The target was a BNR/Asp-box repeat protein from Actinomycetota.

Target sequence: MTGTSLVFVECALGIVAVDLDGEAVVGFASDARLERPALELALPLVLDADVHGSTVVAVVDRRPPLIVSSDGGGSWREAGGGLPPGRAVAISPQHPDRILFATAERLYLSEDGGRFWRALAPELIDVTRVAWDAGE

Starting antibody Fv, numbered sequentially along each chain: VH: QVQLVQSGAEVKKPGSSVKVSCKASGYTFKYAMYHWVRQAPGQGLEWMGIIAPIYDITYYNQRFKGRVTITADESTSTAYMELSSLRSEDTAVYYCARSTKGDQALEYWGQGTLVTVSS VL: DIVMTQTPLSLSVTPGQPASISCRSSQSLVYNNGNNLLHWYLQKPGQSPQLLIYKASNRFSGVPDRFSGSGSGTDFTLKISRVEAEDVGVYYCMQGLNWPLTFGQGTKLEIK

All the structures and binding effects described here came from computational prediction, and none was measured in a laboratory.

The first trial, heavy-chain Y31R+Y55P, was predicted to bind far more weakly than the starting design, which remained the baseline. Heavy-chain Y31 had rested against target I125, while heavy-chain Y55, in CDR-H2, had covered target L13 and V25 and hydrogen-bonded to the backbone of target E123. The variant could not be placed reliably on the target. Proline offers neither an aromatic ring nor a hydroxyl, but either lost tyrosine could have mattered.

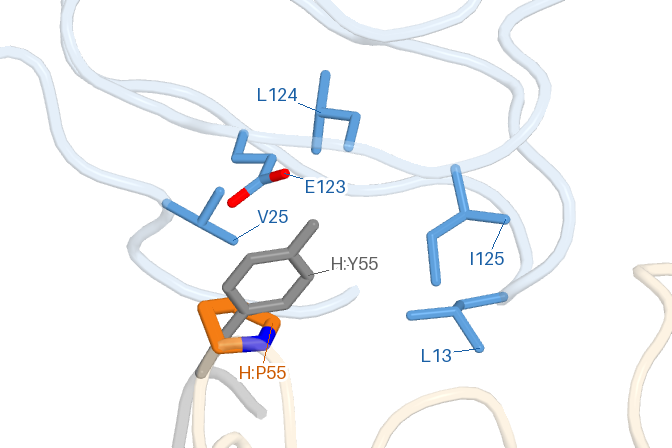
Heavy-chain Y55P is shown with the old side chain in gray, the new one in orange, and target L13, V25 and E123 to I125 in blue. The close-ups each come from a single predicted structure, whose polar contacts are dashed; a bond that most other predictions lack is treated as absent in the text.

Trial 2 combined heavy-chain T58V + light-chain L97F, and predicted binding was essentially unchanged. Heavy-chain position 58 only grazed target F28, whether threonine or valine. In CDR-L3, phenylalanine kept the leucine's faint contact with target S30 and brushed target R33. Both positions seemed peripheral, and neither substitution was kept.

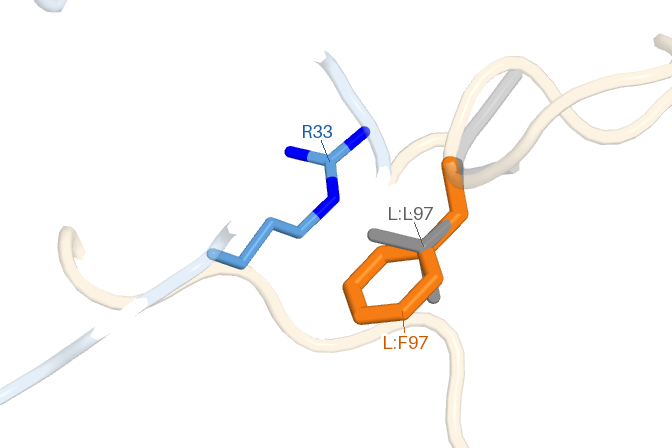
Light-chain L97F is shown beside target R33.

With heavy-chain M33Y+Y55T, trial 3 was predicted to bind much more weakly. Heavy-chain M33, in CDR-H1, had lain against target L13 and F28. No trustworthy arrangement of the new complex emerged. A rigid tyrosine may have crowded the methionine's space, or threonine may have been too short to replace heavy-chain Y55.

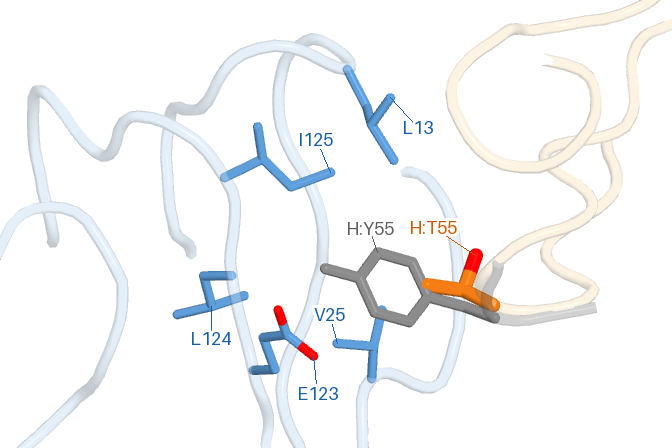
Heavy-chain Y55T is overlaid on the earlier design's pose, near target L13, V25 and E123.

Trial 4, heavy-chain I51Y+Y59I, gave far weaker predicted binding. The contacts did not explain this: heavy-chain I51 had made no lasting contact, heavy-chain Y59 had only skimmed target F28, and the variant's placement was uncertain. The substitutions may have disturbed the shape of CDR-H2 itself.

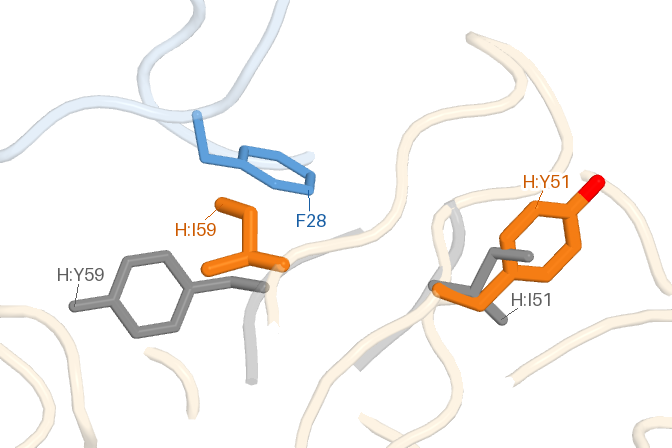
Heavy-chain I51Y+Y59I is shown with target F28.

In trial 5, heavy-chain I54Y + light-chain N32E was predicted to bind much more weakly. Heavy-chain I54 had lightly touched target L13 and I125. Light-chain N32, in CDR-L1, had hydrogen-bonded to target E10 and leaned on target E35. Without a dependable model of the complex, this trial could not separate the added bulk from the added charge.

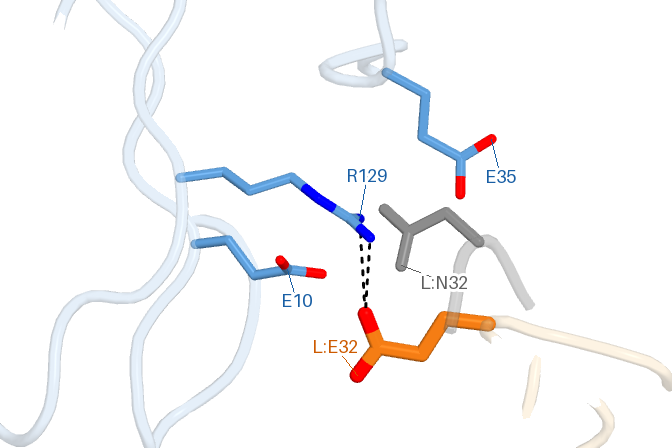
Light-chain N32E is shown among target E10, E35 and R129.

Heavy-chain Y31V+Y55N, in trial 6, was also predicted to bind far more weakly, and its orientation on the target was unresolved. Both replacements were smaller than tyrosine and plausibly left target I125, L13 and V25 less covered. Asparagine can form hydrogen bonds, but it may not have reached the backbone of target E123.

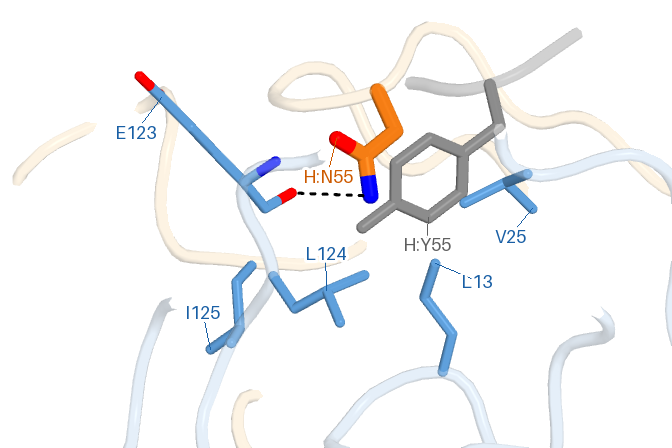
Heavy-chain Y55N is shown near target L13, V25, E123 and I125.

Trial 7 introduced heavy-chain I57L + light-chain Y31D, which was predicted to bind more tightly and became the baseline. The leucine, in CDR-H2, stayed against target G27 and F28 but gave up target V26. The aspartate made no stable contact, losing the tyrosine's hydrogen bond and packing with target E10.

The gains lay elsewhere. Heavy-chain I54 settled against target I125, heavy-chain Y59 against target F28, and light-chain N32 hydrogen-bonded to the backbone of target A32. Meanwhile, heavy-chain M33 eased off target F28, and light-chain W99 off target S30. The benefit may have come from this resettling, and neither substitution could be credited alone.

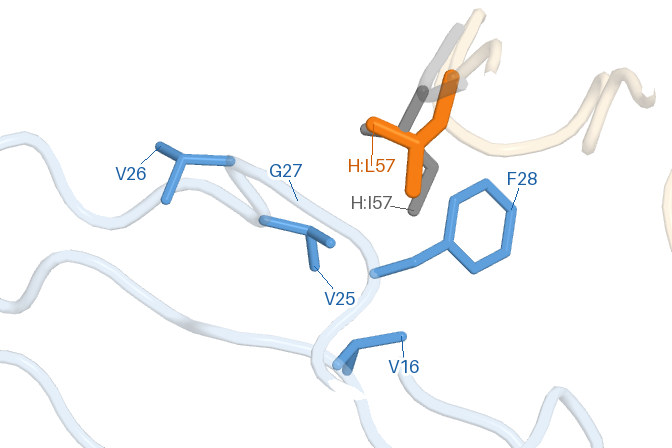
Heavy-chain I57L is shown with target V16 and V25 to F28.

Against the new baseline, heavy-chain K101T + light-chain N33R in trial 8 was predicted to bind much more weakly. Light-chain N33 had hydrogen-bonded to target E10 and R129, whereas arginine merely brushed E10. The heavy-chain substitution exchanged a faint contact with target A12 for one with target L13. Heavy-chain I50 and Y59 lost their packing against target F28, and the backbone of light-chain N32 lost its bond to target R129. A long, positive side chain may have fitted poorly beside that target arginine.

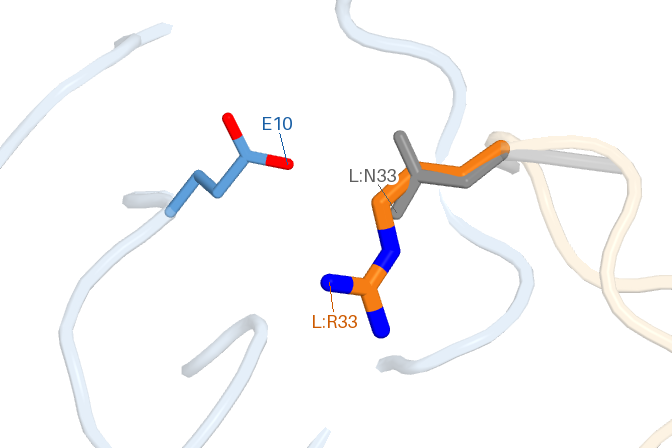
Light-chain N33R is shown near target E10, with the old binder overlaid on the new pose.

Predicted binding was far weaker for trial 9, heavy-chain M33Q+L57V. The contacts gave little explanation: glutamine still lay against target L13, valine spanned target V25 to F28, and heavy-chain A52 gained packing with target F28. One possibility was the cost of burying a polar amide against a hydrophobic surface.

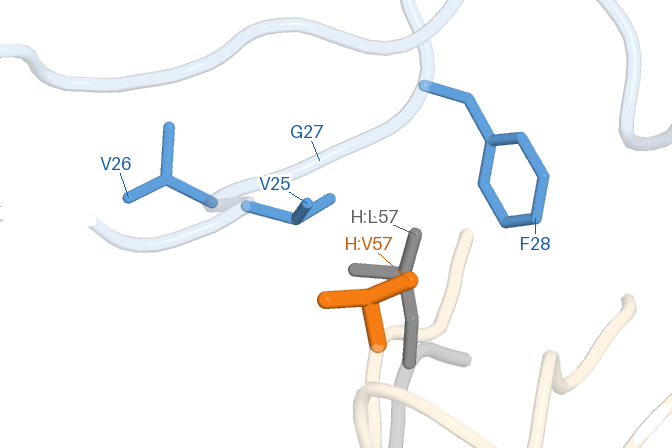
Heavy-chain L57V is shown along target V25, V26, G27 and F28.

Trial 10, heavy-chain T100S + light-chain N98R, was predicted to bind much more weakly. The serine in CDR-H3 remained marginal, grazing target L13 as well as A12. The arginine in CDR-L3 replaced faint contacts with target S30 and D31 by a salt bridge to D31, but the backbone of light-chain N32 again lost its bond to target R129. The new charge pair apparently did not repay the disruption.

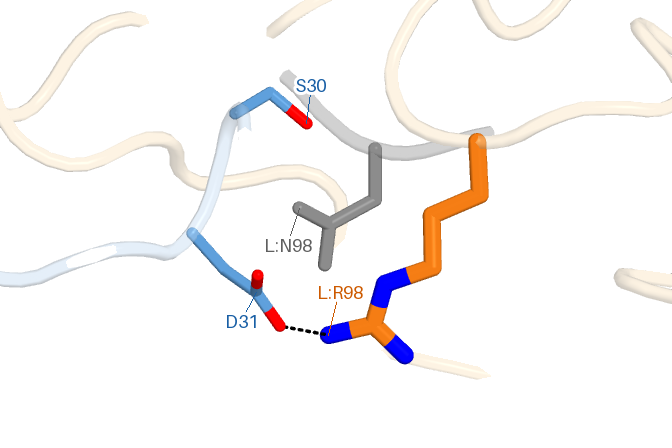
Light-chain N98R is shown beside target S30 and D31.

For heavy-chain Y55L+K101V, trial 11, the prediction was far weaker binding, with no reliable binding geometry. Heavy-chain K101 had scarcely reached target A12, so suspicion fell more on the lost tyrosine. Leucine retained hydrophobic character but had no hydroxyl to offer the backbone of target E123.

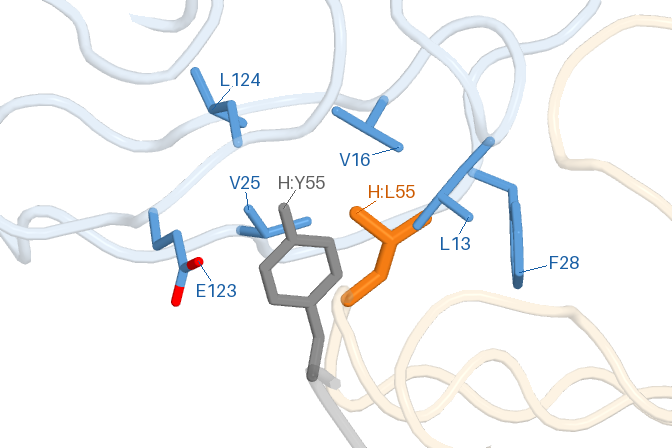
Heavy-chain Y55L is overlaid on the earlier design's pose, near target L13, V25, F28 and E123.

Trial 12 paired heavy-chain I50F + light-chain L97T and was predicted to bind more weakly. Phenylalanine still met target F28, as heavy-chain M33 now did too, but light-chain position 97 lost its backbone hydrogen bond to target S30. Also gone were the packing of heavy-chain Y55 with target L13, that of light-chain W99 with target F28, and the bond from the light-chain N32 backbone to target R129. The larger ring may have displaced its neighbors.

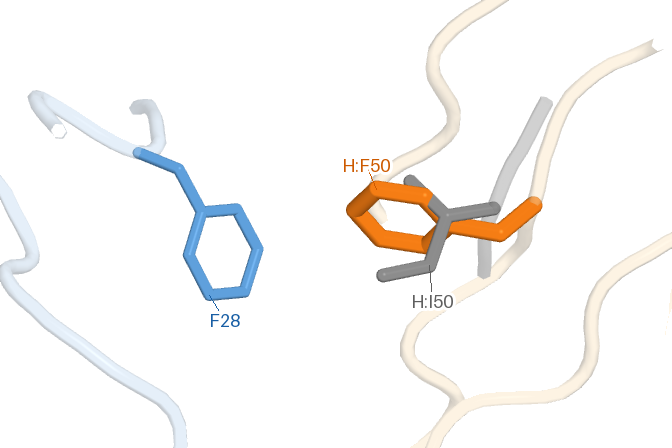
Heavy-chain I50F is shown next to target F28.

In trial 13, heavy-chain L57H+T58Y was predicted to bind far more weakly, and the complex could not be modelled with confidence. Heavy-chain L57 had covered target G27 and F28, a nonpolar surface that probably suited histidine less well. The bulky tyrosine next door could also have contributed.

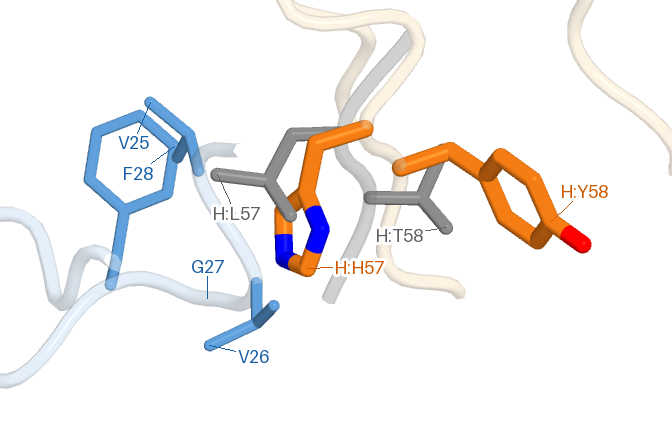
Heavy-chain L57H+T58Y is shown along target V25 to F28.

Heavy-chain I54F+T58V followed in trial 14, with much weaker predicted binding and no convincing placement. Heavy-chain I54 had rested on target I125. Because heavy-chain T58V had appeared harmless in trial 2, the phenylalanine was the likelier cause, perhaps because its ring lacked room.

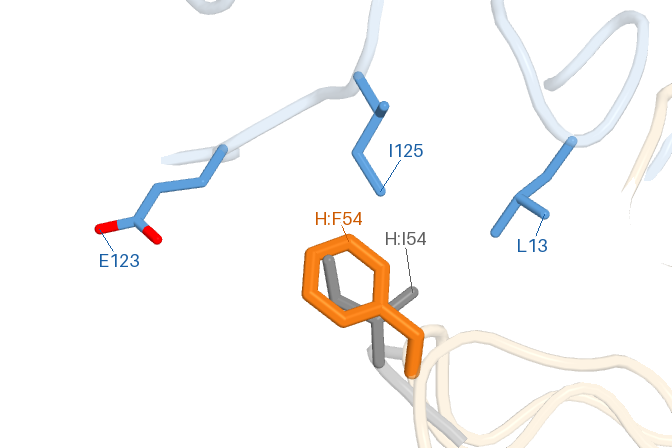
Heavy-chain I54F is shown near target L13, E123 and I125.

Trial 15, heavy-chain A52F+L57D, was predicted to bind far more weakly. Heavy-chain A52 had sat just within reach of target L13 and F28, and heavy-chain L57 against target G27 and F28. The new contacts were too uncertain to read, but crowding by phenylalanine and burial of aspartate's charge were both plausible costs.

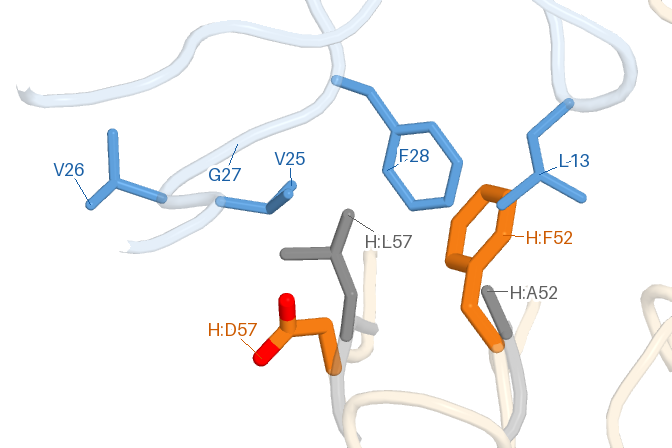
Heavy-chain A52F+L57D is overlaid on the earlier design's pose, with target L13 and V25 to F28.

In trial 16, heavy-chain Q104Y + light-chain N32E was predicted to bind more tightly, and both substitutions entered the baseline. In CDR-H3, glutamine had only skimmed target L13, whereas tyrosine packed against it and hydrogen-bonded to its backbone. Light-chain N32 had bonded to target A32 and R129. The glutamate instead lay along target R33, L34, E35 and R129, hydrogen-bonding to the backbone of L34 and E35 and forming a salt bridge with R129.

A carboxylate suits backbone amides and arginine, and the combined gains apparently outweighed the nearby negative charge of target E35 and a lost bond from light-chain N33 to target R129. Since trial 5 had also contained light-chain N32E, heavy-chain I54Y became the stronger suspect there, although the baselines differed.

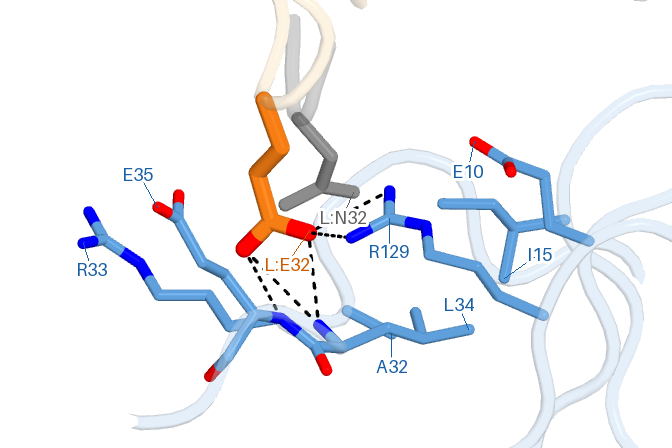
Light-chain N32E is shown among target E10, A32 to E35 and R129.

Trial 17, heavy-chain L57I + light-chain W99F, was predicted to bind more tightly still and was kept. The restored isoleucine extended its contact from target G27 and F28 to V25 and V26 as well. Phenylalanine preserved the tryptophan's packing with target F28 and S30, and its backbone hydrogen-bonded to S30. Heavy-chain M33 and A52 also closed onto target F28, suggesting a snugger fit around that ring. In exchange, heavy-chain K30 and Y31 lost polar contacts with target E123, heavy-chain I54 eased off target I125, and light-chain E32 approached the like charge of target E10.

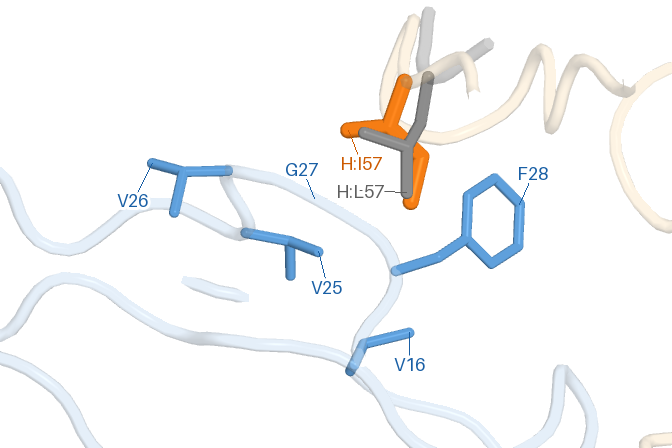
Heavy-chain L57I is shown with target V16 and V25 to F28.

This was the best design overall, predicted to bind far more tightly than the start and with a confidently modelled interface. It carried heavy-chain Q104Y and light-chain Y31D+N32E+W99F, with heavy-chain position 57 back at isoleucine.

Final sequence: VH: QVQLVQSGAEVKKPGSSVKVSCKASGYTFKYAMYHWVRQAPGQGLEWMGIIAPIYDITYYNQRFKGRVTITADESTSTAYMELSSLRSEDTAVYYCARSTKGDYALEYWGQGTLVTVSS VL: DIVMTQTPLSLSVTPGQPASISCRSSQSLVDENGNNLLHWYLQKPGQSPQLLIYKASNRFSGVPDRFSGSGSGTDFTLKISRVEAEDVGVYYCMQGLNFPLTFGQGTKLEIK

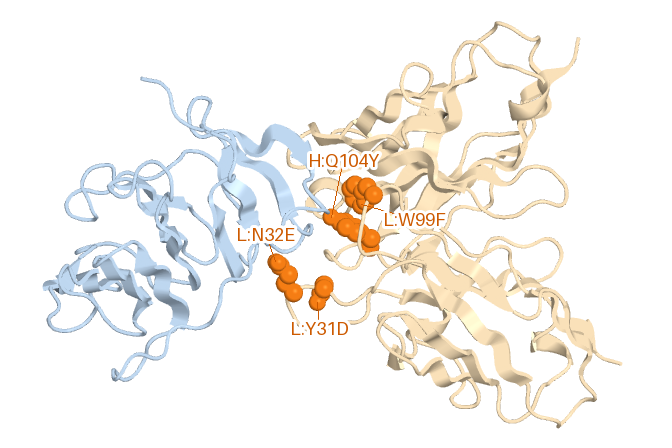
The whole final complex is shown with the target in pale blue, the binder in pale orange and the side chains that differ from the start as orange spheres.

The predictions favored a close hydrophobic fit over target L13 and the strand from V25 to F28. Heavy-chain M33, I50, A52 and I57 and light-chain F99 surrounded target F28 with small or moderately sized nonpolar side chains. Tyrosines at heavy-chain 55 and 104 combined packing with hydrogen bonds to the target backbone, while heavy-chain Y31 covered target I125 and heavy-chain G102 paired backbone to backbone with target A12. On the polar side, the favored residues were glutamate at light-chain 32, facing the backbone of target L34 and E35, and asparagine at light-chain 33, which bridged target E10 and R129 in the final model.

The predictions disfavored variants that replaced heavy-chain Y55 or M33, put aromatic rings at heavy-chain 50, 51, 52 or 54, placed polar or charged residues at heavy-chain 57, or introduced arginine at light-chain 33 or 98. Because substitutions always came in pairs, these preferences remained inferences, but together they pointed to a snug, uncrowded nonpolar center bordered by hydrogen bonds to the target's backbone.